Researcher: The target is a DUF1659 domain-containing protein from Phascolarctobacterium: MAEINQEILKRTLVINVEDGTGADGTTKYKAKNFNGIKTDAALDKVYEAGTALGGLMEKPYKDIELTEKSELEEA

The starting design is a 92-residue minibinder: MSKEEKKEIIIALLAALAALLNGQGQQQLQQYPPEVQEQAKAIAEAFIAAMKSDGDSPTDKLQKAIEKLQEKEDELDDNPGDVLEEIAKALQ

In silico complex, binder last:
């Protein structure tokens, strides 16, 4: 059985910002997406950028997320 | 942070981007308080590090980002997150 490699193709920085209240009284959030994150960017720099951008949002943000898309291929 | 302070930092961000990408805008950036300069530089470095523009035409991407800020300037009072998203898209 061949070994399978993972190659990260793209990253998106996601900042989830408060966006009102749902019918059940829970807080709604809207994702602010910053596509095109370099696949080799240091995560501490990505997080630092995310918190700085989050502080500039119109409403408080809940969290900073990083989504990745990868290709699987034989080694 | 107030709406006015956020707006000031976002406008200073473009001066910081100009300084980092093409060596322009350092003088405009220096007119802001040191805390604003530090925040704008940190965010500009994050944009460049995270959303690296095509190396062939960094000046064109910066010009597009400036145009987006000018188009969206009225939104900065209420929707700075949407403006930041559009600036980031213009830099890609």
């Amino acid at each position: 059985m061949a070994e399978i490699n993972q190659e990260i193709l793209k990253r998106t920085l996601v900042i989830n910002v408060e966006d009102g209240t749902g019918a059940d009284g829970t807080t709604k959030y809207k994702a602010k997406n910053f596509n095109g994150i370099k696949t080799d960017a240091a995560l501490d720099k990505v997080y630092e950028a995310g918190t700085a951008l989050g502080g500039l949002m119109e409403k408080p943000y809940k969290d900073i997320e990083l989504t990745e898309k990868s290709e699987l291929e034989e080694a | 942070m107030s709406k006015e302070e956020k707006k000031e930092i976002i406008i200073a961000l473009l001066a910081a981007l100009a300084a980092l990408l093409n060596g322009q805008g350092q003088q405009q950036l220096q007119q802001y308080p040191p805390e604003v300069q530090e925040q704008a530089k940190a965010i500009a470095e994050a944009f460049i590090a995270a959303m690296k523009s095509d190396g062939d035409s960094p000046t064109d991407k910066l010009q597009k980002a400036i145009e987006k800020l000018q188009e969206k300037e009225d939104e900065l009072d209420d929707n700075p997150g949407d403006v930041l998203e559009e600036i980031a898209k213009a830099l890609q």

Modeller: All structures here are computed, and the binding outcomes are predictions drawn from them, not measurements.

Researcher: The first mutant makes M51Q and D78K in the binder. M51, in a loop, rests against target F34 and I37, while D78, in helix 4, only grazes target E58. Is predicted binding better, worse or the same?

Modeller: Worse, so the starting design remains the running best. The mutant has no reliable placement on the target, and the effects of the two substitutions cannot be separated.

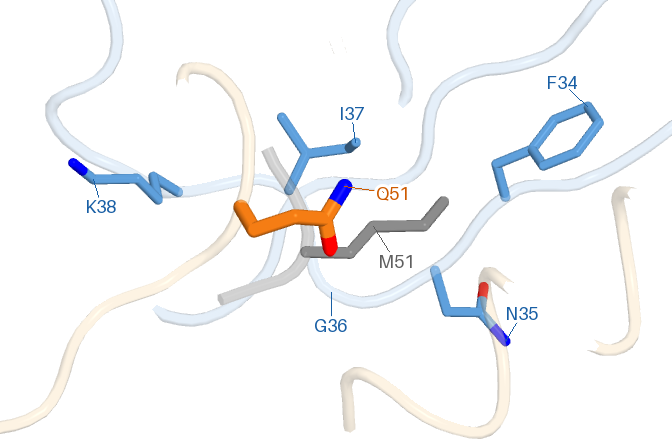
Binder M51Q near target F34 and I37, with the old side chain gray, the new one orange and target residues blue. The close-ups each come from a single predicted structure, whose polar contacts are dashed; the text goes by what most predictions agree on, which may be fewer bonds.

Researcher: How do F47L and A50I together compare with the running best? Both are in binder helix 3, where F47 contacts target L53 and A50 shares a backbone hydrogen bond with target K38.

Modeller: The pair is predicted to outperform it, and both are carried forward. L47 still meets target L53. I50 keeps the backbone bond and adds contacts with target I37, A41, K45, V46 and A49, while binder M51 slips off target I37. Filling this largely nonpolar pocket plausibly helps, though neither substitution can be credited alone.

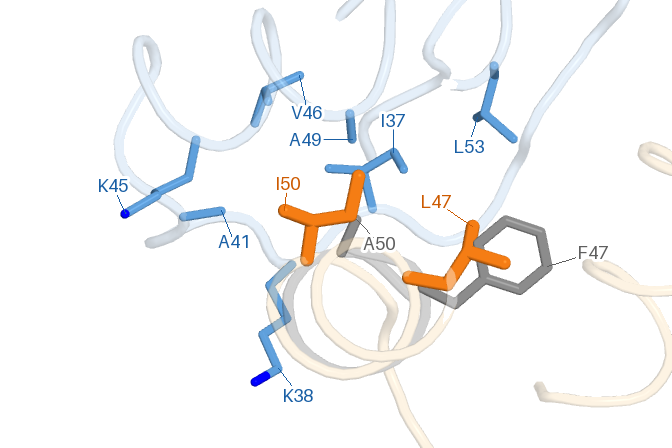
Binder A50I and F47L with target I37, A41, V46, A49 and L53.

Researcher: Binder I43, also in helix 3, lies against target L56. Is I43F an upgrade?

Modeller: No, a predicted downgrade. The ring reaches target A52 and L53 as well as L56, while binder M1 loses its contact with that same L56. The extra bulk may disturb neighbouring packing, so touching more residues need not mean fitting better.

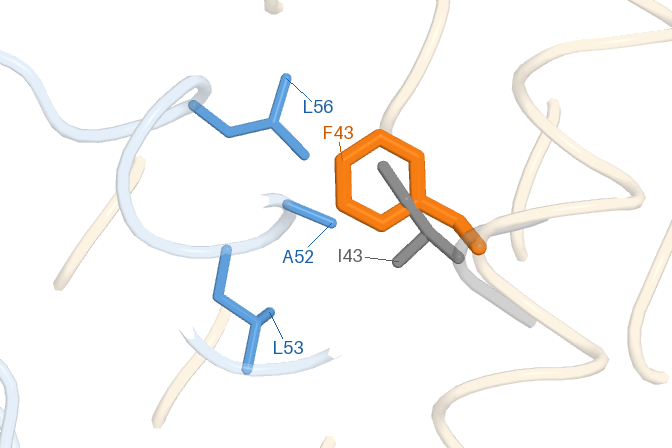
Binder I43F with target A52, L53 and L56.

Researcher: Binder K6, in helix 1, touches target L56 and hydrogen-bonds to the backbone of target M57. Binder M51 now only skims target N35 through K38. Would one anticipate weaker binding with K6L plus M51H?

Modeller: Yes, far weaker binding is anticipated. No trustworthy bound arrangement emerges. Leucine cannot make the lysine's side-chain hydrogen bond, which may matter, but this mutant does not separate the two changes.

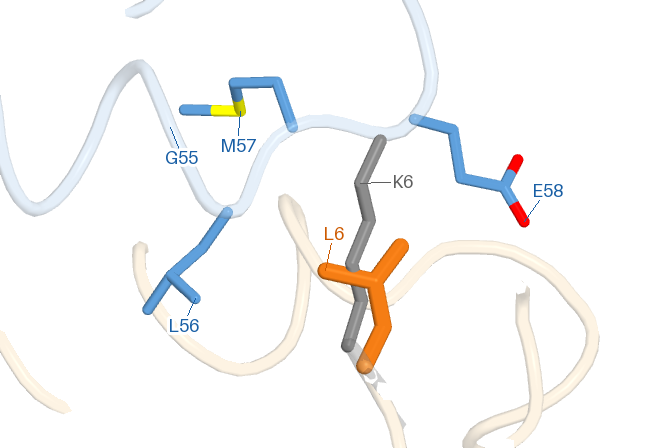
Binder K6L with target L56, M57 and E58.

Researcher: What happens to binding with L47F and I50R? Binder L47 contacts target L53, and I50 occupies the pocket between target I37 and A49.

Modeller: It is predicted to fall steeply. F47 touches target F34 and L53. R50 lies against target F34 and I37 and bonds to the backbone of N35, giving up the other pocket contacts and the backbone bond to target K38. The pocket probably suits a long, charged side chain poorly, although position 47 changes too.

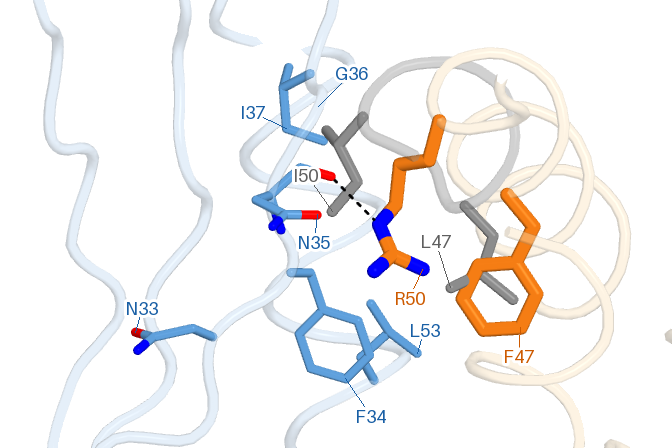
Binder I50R and L47F with target F34, N35, I37 and L53.

Researcher: Take K6L alone, replacing the binder lysine that meets target L56 and the M57 backbone. Is it better, worse or the same against the running best?

Modeller: Far worse in the prediction, with no dependable binding position. K6L is therefore damaging even without M51H. The lysine's hydrogen bond may help hold helix 1 in place.

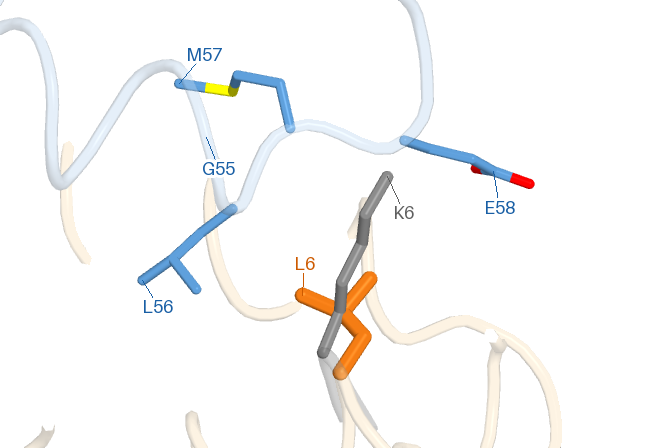
Binder K6L beside target G55 through E58.

Researcher: Evaluate I50M against the running best. Binder I50 touches target I37, A41, K45, V46 and A49.

Modeller: It is expected to underperform. Methionine retains target I37, V46 and A49 and the backbone bond to K38, but misses A41 and K45. Contacts elsewhere shift in both directions. Branched isoleucine probably fills the pocket more snugly than a flexible, unbranched chain, even though both are nonpolar.

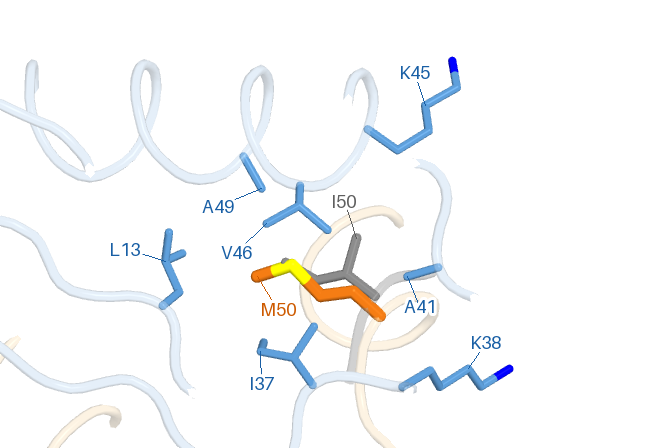
Binder I50M with target I37, A41, K45, V46 and A49.

Researcher: In binder helix 5, L84 nestles against target F34, L53 and L56. Is L84S an upgrade?

Modeller: No, it is modelled as a downgrade. Serine hydrogen-bonds to the backbone of target L56 and touches M57, but the leucine's packing is gone. The new polar bond apparently does not repay the loss of cover over that hydrophobic patch.

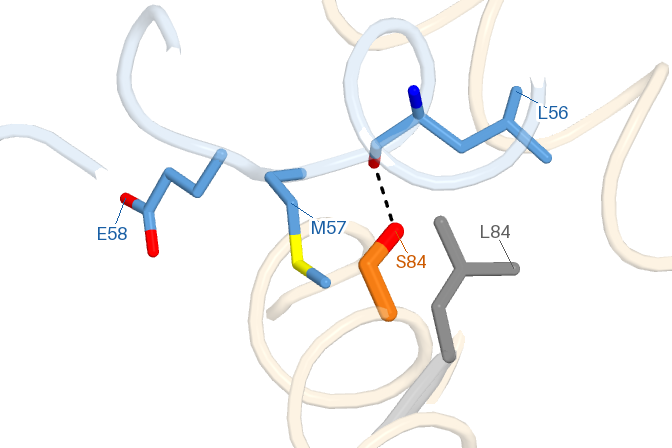
Binder L84S with target L56, M57 and E58.

Researcher: Binder I9, in helix 1, leans on target L56. Would one expect I9W to bind less well than the running best?

Modeller: Yes, much weaker binding is expected. The complex is too uncertain to read new contacts from. Tryptophan may be too large for a spot where several binder side chains converge on one target leucine.

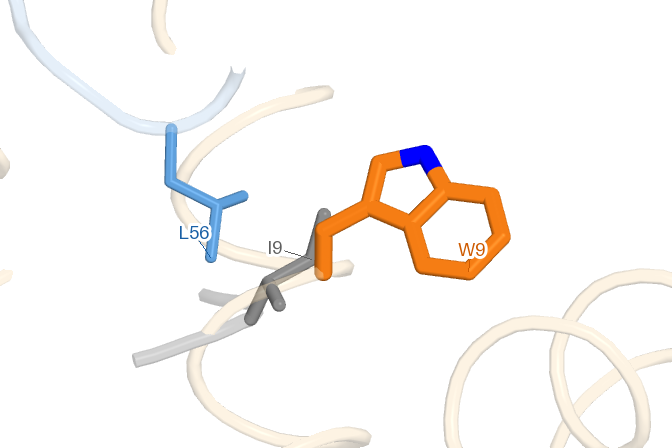
Binder I9W with target L56.

Researcher: What happens to binding when I50W replaces the binder isoleucine in the pocket around target I37 and V46?

Modeller: Predicted binding drops sharply, and the mutant finds no convincing seat on the target. The pocket probably has a size limit that the rigid double ring exceeds.

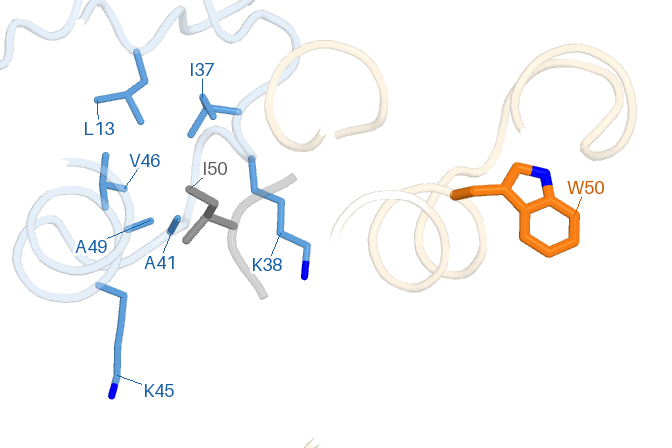
Binder I50W with target L13, I37, A41, V46 and A49.

Researcher: Binder A46, in helix 3, touches target A49. Binder E85, in helix 5, lies against target K32 and F34 and hydrogen-bonds to the N33 backbone. Is A46I with E85F better, worse or the same?

Modeller: It is computed to be far worse, and how it would sit is unclear. Isoleucine could crowd a close approach between helices, and phenylalanine lacks glutamate's charge and hydrogen-bonding group. Either or both could be responsible.

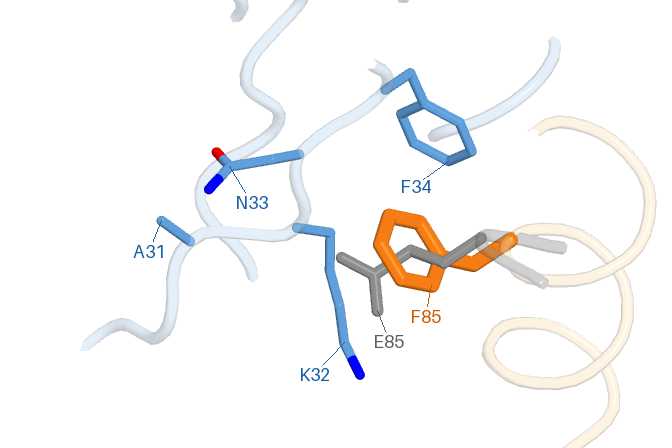
Binder E85F with target K32, N33 and F34.

Researcher: How does K6I compare with the running best? It replaces the binder lysine that contacts target L56 and bonds to the M57 backbone.

Modeller: It is predicted to underperform. I6 still touches target L56 but makes no bond to M57. Binder G81 also loses its backbone bond to target E58, and binder D82 its salt bridge to target K30. Both nonpolar replacements suggest that the lysine's polar tip matters, though the contacts do not explain why leucine costs more.

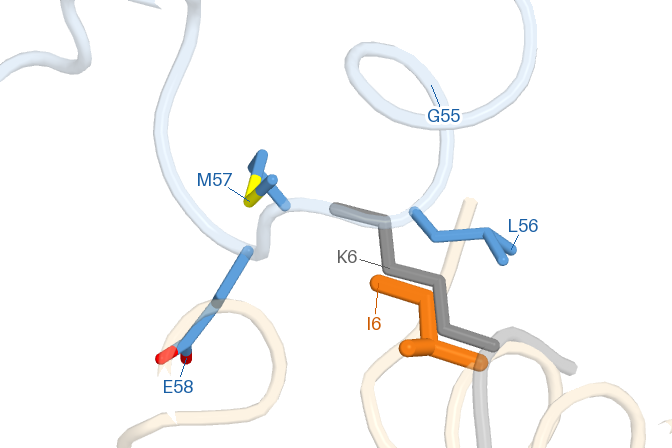
Binder K6I with target L56, M57 and E58.

Researcher: Binder I10, in helix 1, only brushes target L56. Is I10V an upgrade?

Modeller: No, more of a predicted sidegrade, so I10 stays. Valine makes the same glancing contact, which suggests that the trimmed methyl group contributes little in this design.

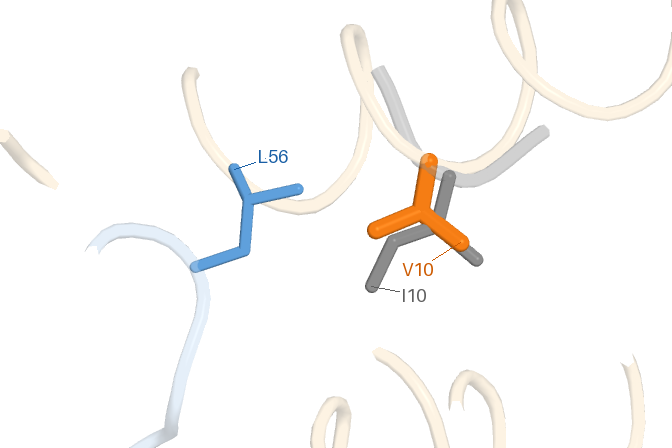
Binder I10V with target L56.

Researcher: Its neighbour I9 sits directly against target L56. Would one anticipate weaker binding from I9K?

Modeller: Yes, a large loss is anticipated, with no well-defined complex. Lysine would bring a charge to a nonpolar contact. Taken with I9W, this suggests that the position needs both hydrophobic character and moderate size.

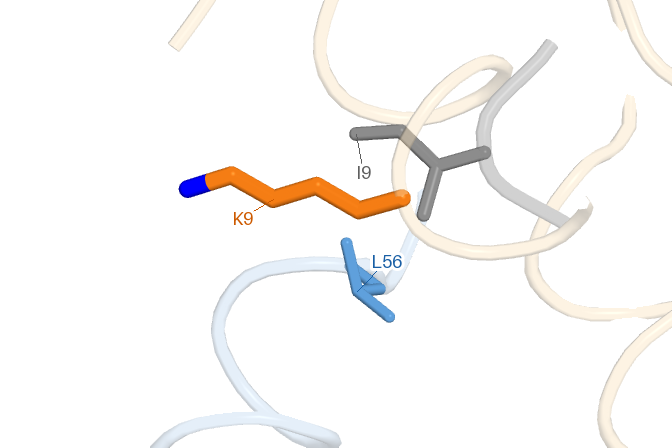
Binder I9K with target L56.

Researcher: Binder N79, in the loop before helix 5, hardly reaches target E58. What happens to binding with N79D?

Modeller: It is predicted to go up, and N79D joins F47L and A50I in the running best. Aspartate forms a salt bridge with target K32, so adding a complementary charge with little change in shape probably helps. Binder K3 also gains a salt bridge to target E58, and binder I10 and P80 settle against target L56 and M57, respectively. Binder G81 and D82 lose their respective bonds to target E58 and K30, so the gain may reflect a wider adjustment.

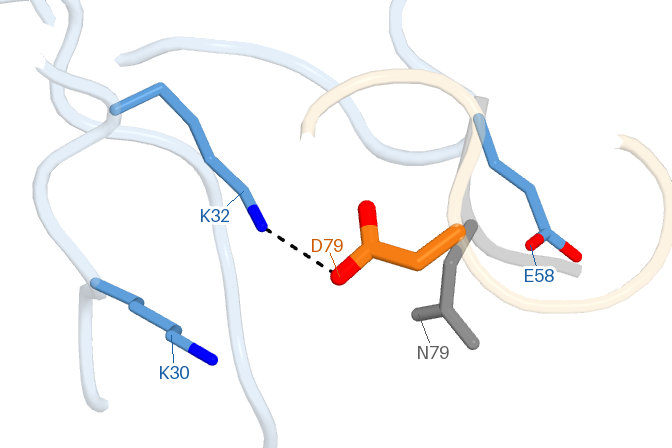
Binder N79D with target K30, K32 and E58.

Researcher: In this running best, binder M51 again rests on target I37. Is M51R better, worse or the same?

Modeller: Far worse, by prediction. Arginine only skims target G36 and K38. Binder I50 loses touch with target A41, and the salt bridge from binder K3 to target E58 disappears. Its charge may be unwelcome beside target I37 and K38. The mutants with polar glutamine or histidine here fit a preference for a nonpolar residue, though each carries a second substitution.

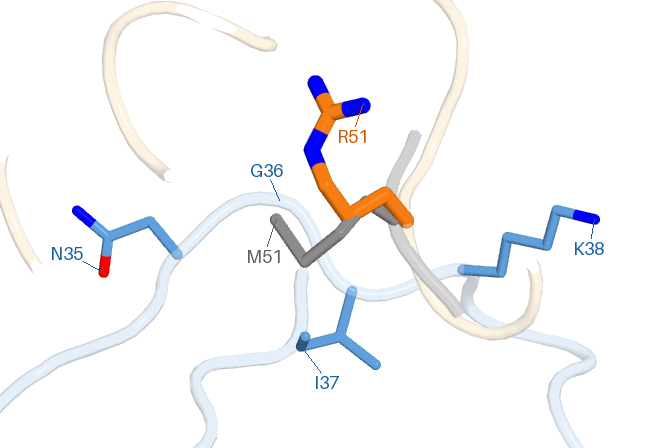
Binder M51R with target G36, I37 and K38.

Researcher: Evaluate A88I against the running best. Binder A88, in helix 5, contacts target F34.

Modeller: It is expected to outperform it, and is kept. Isoleucine holds on to target F34 and extends to L53, probably filling hydrophobic space that alanine leaves open. Binder Q92 gains a hydrogen bond to the backbone of target G36, while binder L84 loses a contact with target M57.

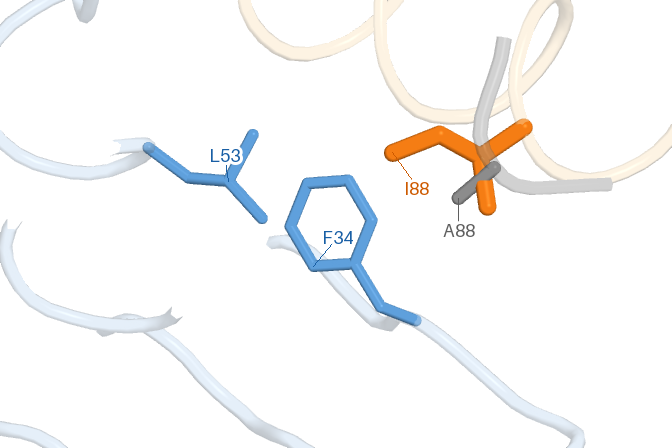
Binder A88I with target F34 and L53.

Researcher: Binder K3, in helix 1, makes a salt bridge with target E58, and binder I50 fills the pocket beside target I37. Is K3Y with I50Y an upgrade?

Modeller: No, a severe predicted downgrade, with no credible bound position. Tyrosine lacks the charge for that salt bridge and may, like tryptophan, overfill the pocket. Their shares of the loss are unknown.

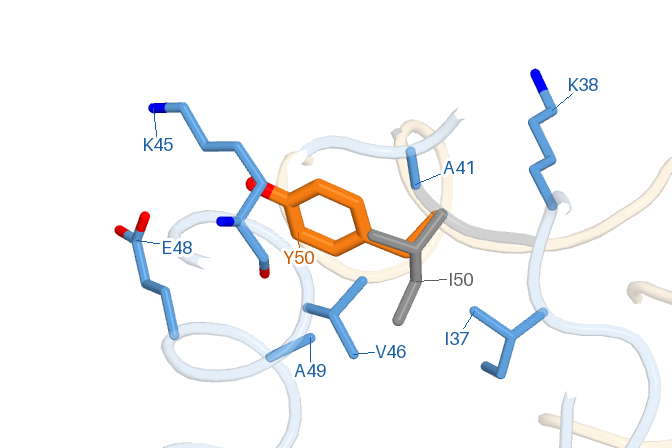
Binder I50Y with target I37, A41, K45, V46 and A49.

Researcher: Which design comes out best overall?

Modeller: The one carrying F47L, A50I, N79D and A88I. It is predicted to bind far better than the start, and its interface is modelled with confidence.

Its sequence is: MSKEEKKEIIIALLAALAALLNGQGQQQLQQYPPEVQEQAKAIAEALIAIMKSDGDSPTDKLQKAIEKLQEKEDELDDDPGDVLEEIIKALQ

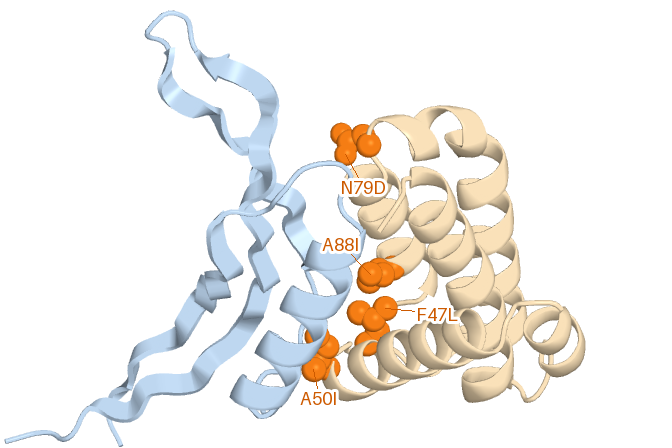
The whole final complex, with the target pale blue, the binder pale orange and side chains that differ from the start as orange spheres.

Researcher: What does this target want from a binder?

Modeller: The predictions favor medium-sized, branched hydrophobic side chains at the centre of the interface. Binder I50 fills the pocket formed by target I37, A41, K45, V46 and A49. Binder L47, L84 and I88 cover the patch around target F34 and L53, while binder I9 and I43 flank target L56.

Around the edge, they favor complementary charges and hydrogen bonds to the target's backbone. Binder D79 and D82 pair with target K32, and binder K3 with target E58. Binder K6 bonds to target M57, binder E85 to target N33, and binder Q92 to target N35 and G36.

They disfavor larger aromatic rings at binder positions 9, 43 and 50, positive charge at 9, 51 and probably 50, a small polar residue at 84, and leucine or isoleucine in place of K6. Added bulk fares best where an alanine faces open nonpolar surface, as at 88 and probably 50, and isoleucine appears to be about the size those spaces take.